Client: The target is a dinitrogenase iron-molybdenum cofactor biosynthesis domain-containing protein.

Target sequence: MAKKIIIPVENQNGLEAKLAGHFGRAPYFAVIEMEENGELVSLKTVANFDEHFGGRGHAHDNILSEKPDIIIVYGMGPRGLASMAEAGVLVLKAQGNTVQEVLAAFRENKLEVIAEGCDHGHHCH

Starting nanobody: QVQLVESGGGLVQPRGSLRLSCAASGFTLRNYVVSWYRQAPGKEREMVSTIIMLFPLTNYSDSVKGRFTISRDNAKNTVYLHMNSLKPEDTAVYYCNAATPSRNPWGQGTQVTVSS

This is the structural model for those sequences.
Amino acid sequence: MAKKIIIPVENQNGLEAKLAGHFGRAPYFAVIEMEENGELVSLKTVANFDEHFGGRGHAHDNILSEKPDIIIVYGMGPRGLASMAEAGVLVLKAQGNTVQEVLAAFRENKLEVIAEGCDHGHHCH
Amino acid sequence: QVQLVESGGGLVQPRGSLRLSCAASGFTLRNYVVSWYRQAPGKEREMVSTIIMLFPLTNYSDSVKGRFTISRDNAKNTVYLHMNSLKPEDTAVYYCNAATPSRNPWGQGTQVTVSS
């Protein structure tokens, strides 16, 4: 059964796309479907219209409509983490610079959960 | 109330086997990352194995690779650590941890003692 993973990205370069630094202000999101055994089923890229139109809405509205199981980011603020927790979405800390590198680390289960305390000092270890 | 309970520890001879269980109550492990840690007397707590419940994807410390296996049973809301080829160096209190963005509960621990 495939799971849906979303990664904020700077461009539309698929597996080579560079991760964006901020979830809510990312210009794009990579939407990935992956089988339980780690096989990539699909990858599509969607634009973040909140970023493009200067809206006060949260990028999570578009992302939650994709019904993700997992979000992988460098960091997320407390309000974002609370929203993901309420929706049952797991949030993992990215390792690597591109979608491909991050997915490789994910397949090896090397990514840690981002928890509320992890955002306070930028050092969760 | 949110709780993790480890069980299955005990005294075992070298090269023996044990199965540890980590059962969750008051919440569902489905969207958690579950990990086993251990702490021997006088040593720092160290990661043993971890599982992303949604897949599952697993990882192991180098010291236990090939000997220990982590597994899940979603219907029982439980994670297992199957320990084979046990060595005296595996003697420790074993702890279960489950993590999401909002929660990070720990169990109380179960003692594993491998006789020398």

Consultant: All structures here, and all verdicts on whether a mutation strengthens, weakens or maintains binding, are computed rather than measured.

Client: What does N31->D/N59->G do to the binder?

Consultant: It is predicted to impair binding, so the starting design remains the parent. Binder N59, in CDR2, rests against target N109, whereas glycine only grazes target E108 and N109. Position 31, in CDR1, makes marginal contact either way. Losing the N59 side chain may be the cost, but neither mutation is tested alone.

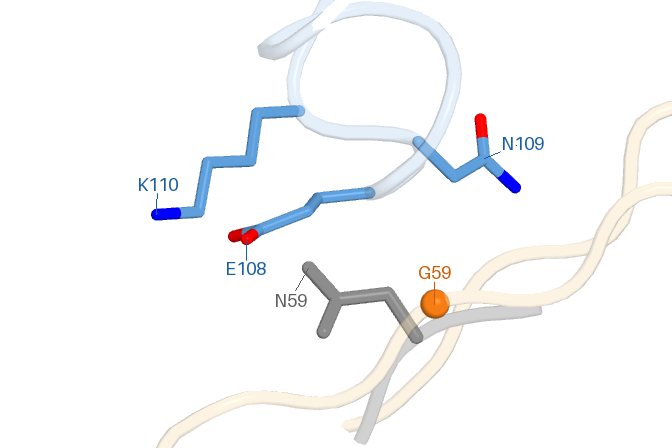
N59->G, with the old side chain in gray, the new residue in orange and target E108, N109 and K110 in blue. In every panel, a dashed line is a polar contact in that particular model; a bond that most other predictions lack is treated as absent in the text.

Client: And N31->R/A99->R?

Consultant: That variant is predicted to impair binding severely, and the parent stays. Binder A99, in CDR3, lies against target V113, and binder N31 skims target G88 and L90. With both arginines there is no reliable placement of the binder, so contacts cannot show which is responsible.

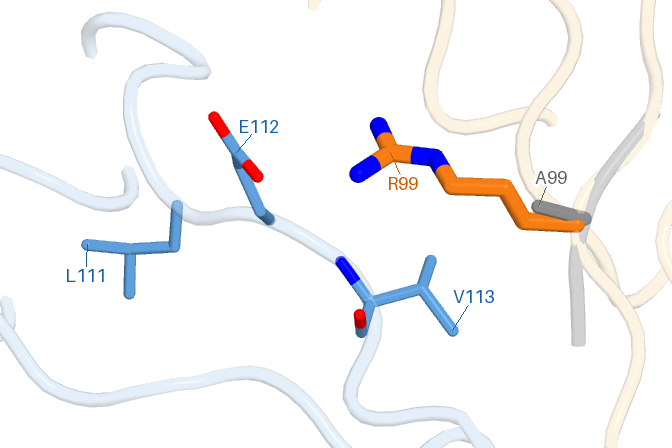
A99->R superimposed on the parent's pose, near target L111, E112 and V113.

Client: What about L57->F?

Consultant: It is predicted to improve binding greatly, and this variant becomes the parent. In CDR2, leucine meets target F106 and R107 and makes a backbone hydrogen bond to target N109. Phenylalanine keeps all that and also reaches target M34, N37 and G38. The broader ring probably fills the space between the target's helix and the neighboring strand and loop.

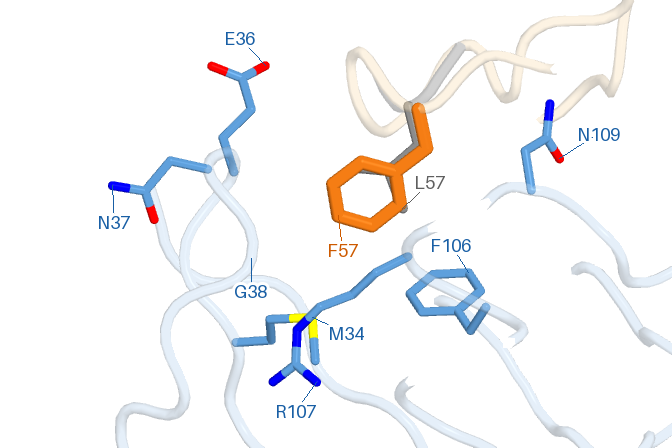
L57->F among target M34, N37, G38, F106, R107 and N109.

Client: How does P56->G/A99->K fare?

Consultant: The pair is predicted to improve binding, and both mutations are carried forward. Binder P56 leans on target E36, while glycine has no lasting contact. Binder K99 meets target V113, as alanine does, and binder I52 gains target L90. Glycine might let CDR2 settle differently, or lysine's long stem might cover the valine better, but the credit cannot be divided.

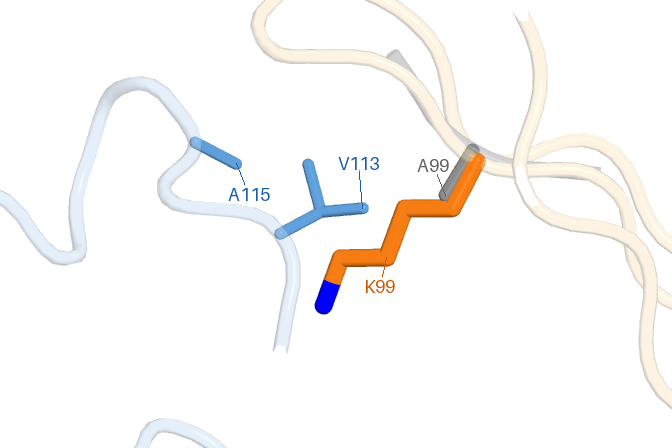
A99->K beside target V113 and A115.

Client: What happens with I52->L?

Consultant: Predicted binding is about the same, so the parent keeps I52. Isoleucine touches target L90, F106 and N109, and leucine retains only F106. Meanwhile, binder F57 trades target N37 for N109, which may partly compensate.

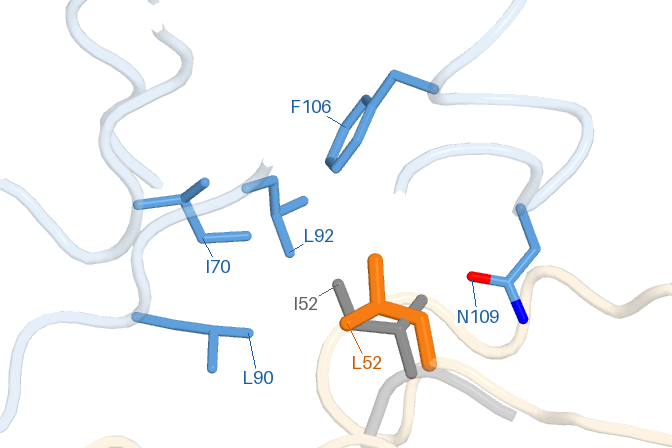
I52->L with target I70, L90, L92, F106 and N109.

Client: And F55->K/P101->R?

Consultant: This is predicted to impair binding sharply and is dropped. Binder F55 nestles among target I5, M34, I70 and F106, along with K3, E35 and E36. Binder P101 sits against target L90 and V91, and its backbone hydrogen bonds to that of target E116. The variant has no dependable pose. Placing charges against these largely nonpolar patches is plausibly costly, though either mutation could dominate.

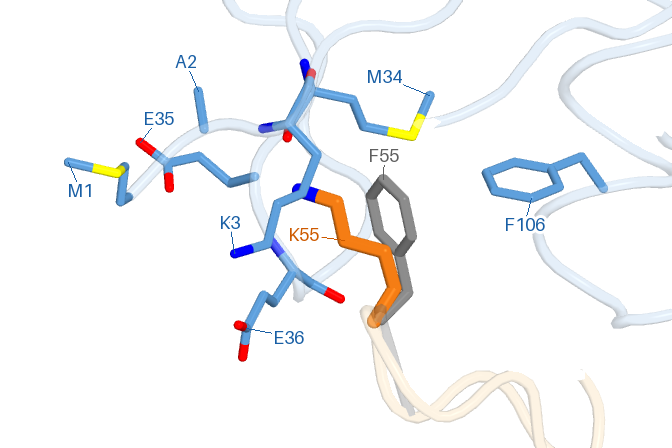
F55->K overlaid on the parent's pose, with target K3, M34, E35, E36 and F106.

Client: What about F55->I/T58->Y?

Consultant: It too is predicted to impair binding greatly, and the parent stands. Binder F55 is well surrounded, while binder T58 only brushes target E108 and N109. The variant cannot be placed with confidence, so its contacts are unknown. Isoleucine's branching near the backbone may fit the pocket poorly, or tyrosine may be too bulky at 58.

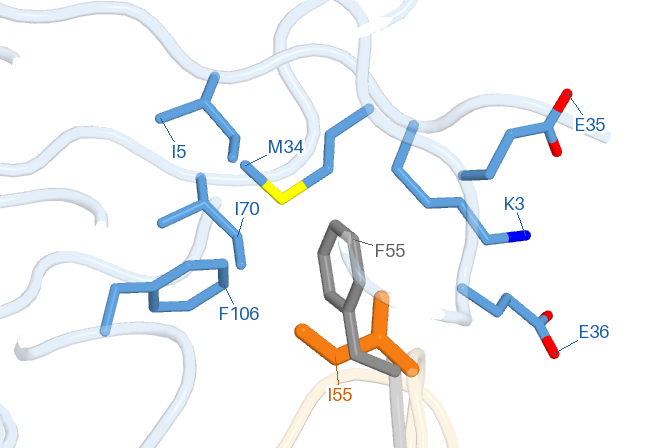
F55->I superimposed on the parent's pose, amid target I5, M34, I70 and F106.

Client: What does T100->D do?

Consultant: It is predicted to leave binding essentially unchanged and is not kept. Both residues lie at the fringe of target L90, V113 and A115, probably exposed enough for a charge to stay in water.

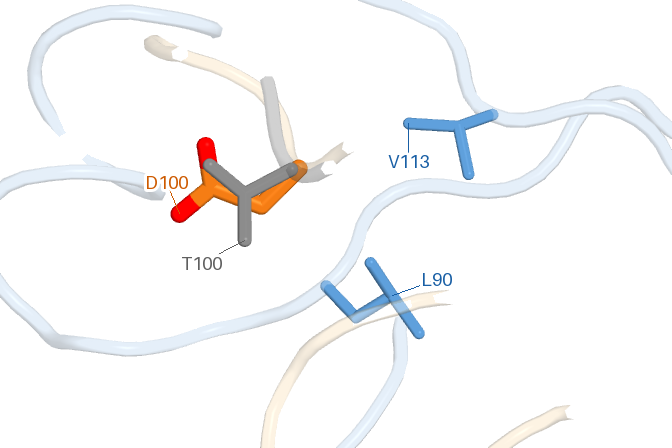
T100->D near target L90 and V113.

Client: And F57->L/K99->A?

Consultant: Restoring those starting residues is predicted to impair binding heavily, so F57 and K99 stay. Leucine gives up target M34, N37 and G38, while alanine still meets target V113. Binder I52 also loses target L90, and binder L54 loses target I70. Given the effect of L57->F alone, the missing ring likely explains much of this; the share from position 99 is unresolved.

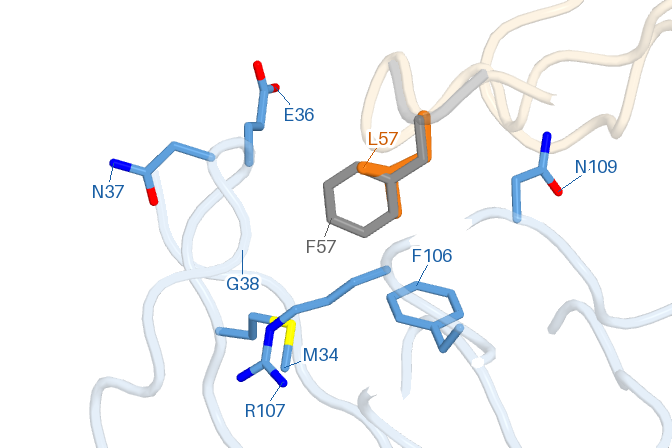
F57->L with target M34, N37, G38, F106 and R107.

Client: How about T100->S/P101->T?

Consultant: This variant is predicted to improve binding and becomes the parent. Binder position 100 stays peripheral. At 101, proline's packing against target L90 and V91 gives way to threonine's against the target helix at L81, M84 and A85. Threonine keeps the backbone bond with target E116 and adds hydrogen bonds to the backbone of target V89 and V91. Binder L54 also gains target K3. Unlike proline, threonine can donate hydrogen bonds, and it offers a methyl group for packing. That suggests a reason, although the mutation is never isolated.

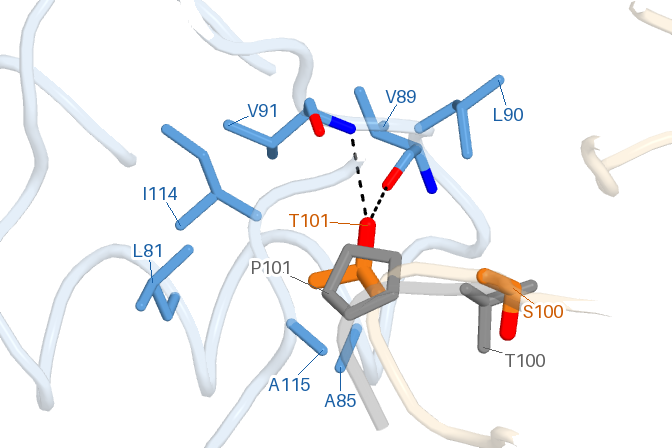
T100->S/P101->T with target L81, A85, V89, L90, V91 and A115.

Client: What follows from S100->E?

Consultant: Binding is predicted to hold steady, and the parent keeps serine. Glutamate, like serine, only skims target L90, V113 and A115, again suggesting that this position tolerates an acid without profiting from it.

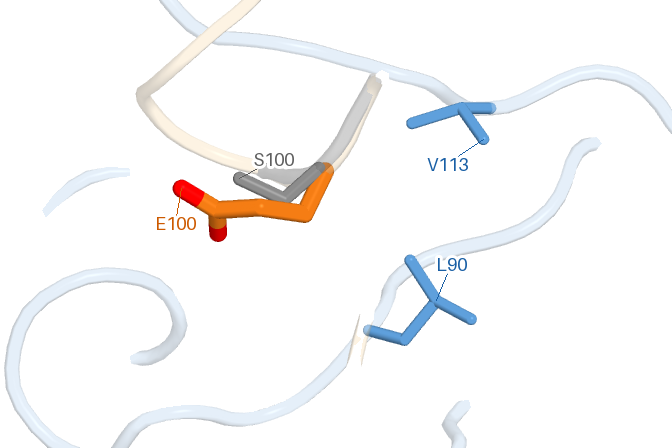
S100->E beside target L90 and V113.

Client: And V33->I/F55->L?

Consultant: Predicted binding is about level, so neither is adopted. Binder position 33, in CDR1, contacts target V113 either way. Leucine at 55 keeps target K3, E36 and F106 but loses I5, M34, E35 and I70, and binder F57 loses target N37. The contacts do not explain why those losses cost so little. At least alongside I33, position 55 apparently need not be aromatic.

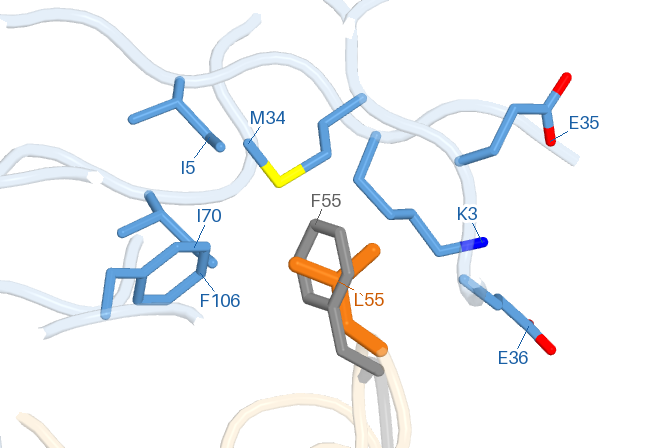
F55->L among target K3, I5, M34, E36, I70 and F106.

Client: What about K99->M/S102->H?

Consultant: The pair is predicted to preserve binding, leaving the parent in place. Methionine keeps lysine's contact with target V113 and adds target C124. Binder S102 grazes target A85, whereas histidine hydrogen bonds to target E116, and binder T101 gains packing against target V91. These extra contacts bring no evident net benefit, and a positive charge at 99 seems dispensable here.

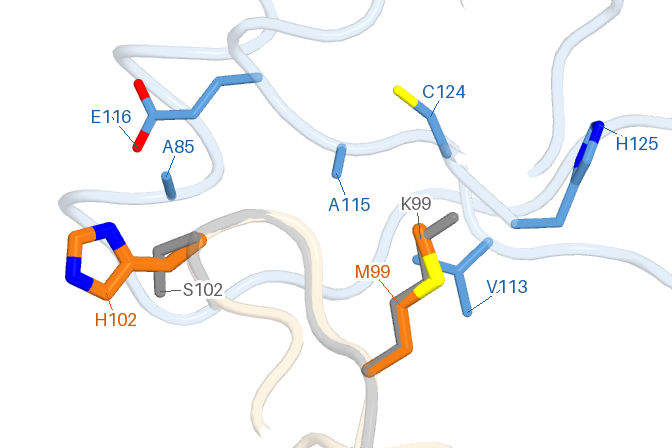
K99->M/S102->H with target A85, V113, E116 and C124.

Client: How does T50->N/I51->V compare?

Consultant: It is predicted to bind much like the parent, which stays. Binder T50 has a backbone hydrogen bond to target N109, and asparagine also bonds to that residue. Binder position 51 hardly reaches it with either side chain, so little appears to change.

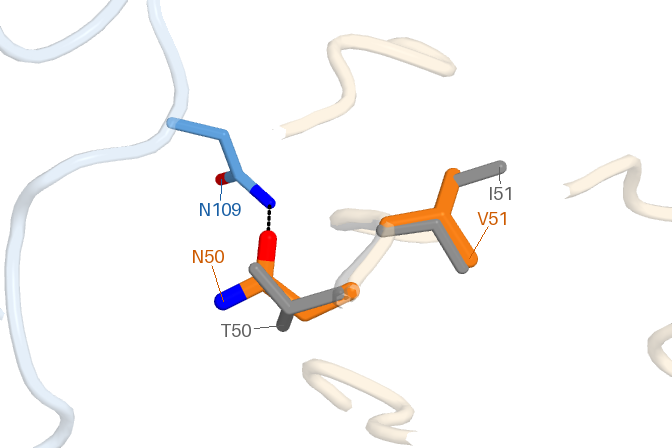
T50->N/I51->V next to target N109.

Client: And R103->N?

Consultant: No real change in binding is predicted, and R103 is retained. Neither residue at this CDR3 position has a persistent target contact, which probably explains the indifference.

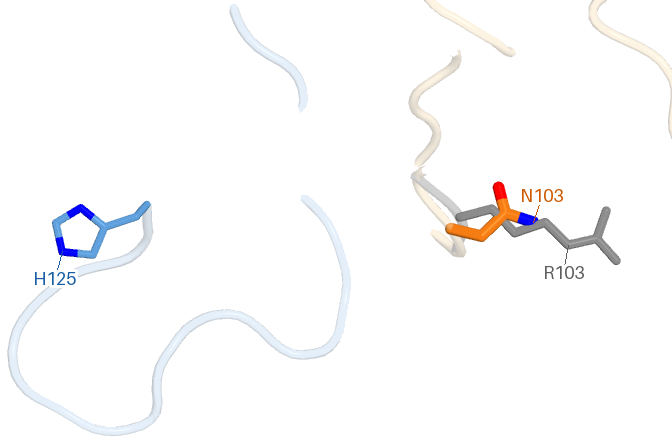
R103->N with target H125.

Client: What does F57->E/S100->V do?

Consultant: It is predicted to impair binding drastically and is discarded. In the parent, binder F57 spans target M34, N37, G38, F106 and R107, while binder S100 sits at the rim. No trustworthy pose emerges for the variant. Since position 100 accepts several other residues, replacing the packed ring with a charge is the likelier cause, though valine is not tested alone.

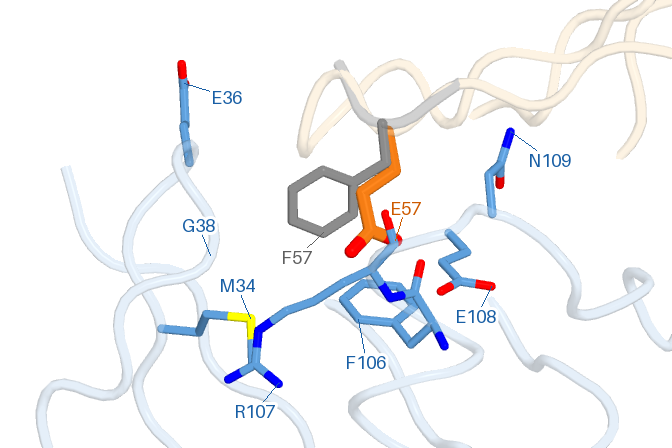
F57->E overlaid on the parent's pose, with target M34, E36, G38, F106 and R107.

Client: Which design is best overall?

Consultant: The one carrying P56->G/L57->F/A99->K/T100->S/P101->T. Together these mutations are predicted to improve binding greatly over the start, with a confidently modelled interface.

Its sequence: QVQLVESGGGLVQPRGSLRLSCAASGFTLRNYVVSWYRQAPGKEREMVSTIIMLFGFTNYSDSVKGRFTISRDNAKNTVYLHMNSLKPEDTAVYYCNAKSTSRNPWGQGTQVTVSS

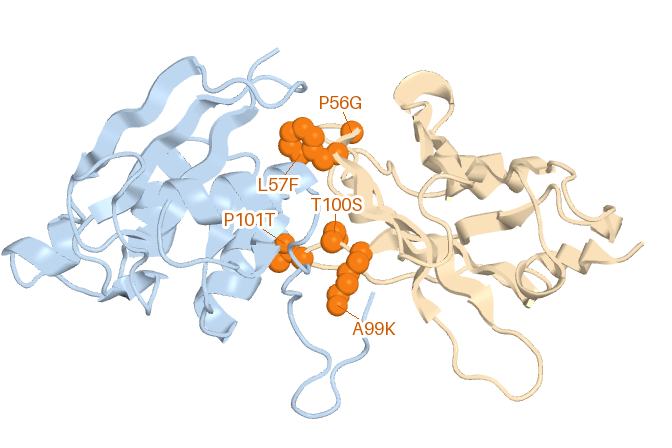
The whole final complex, with the target in pale blue, the binder in pale orange and side chains that differ from the start as orange spheres.

Client: So what does this target want from a binder?

Consultant: The predictions favor a hydrophobic CDR2 gathered around target F106. The clearest preference is phenylalanine at binder 57, reaching across to target M34. Binder 55 suits phenylalanine, with leucine tolerated alongside I33, and 52 accepts isoleucine or leucine. Target N109 is held by hydrogen bonds from binder 50 and 57 and by contact with binder N59.

In CDR3, they favor small, hydrogen-bonding threonine at 101, introduced with S100, and lysine at 99, introduced with G56 in CDR2. Binder 33 and 99 should offer nonpolar surface to target V113, while 100 and 103 look permissive. The final model also has salt bridges from binder R30 to target D69 and binder R72 to target E36, though R30 lies near the like charge of target K3, and no variant probes either.

The predictions argue against charges at binder 55, 57 or 101, and against N31->D/N59->G, N31->R/A99->R and F55->I/T58->Y. Each of those warnings rests on paired mutations, so blame for any single residue remains an inference.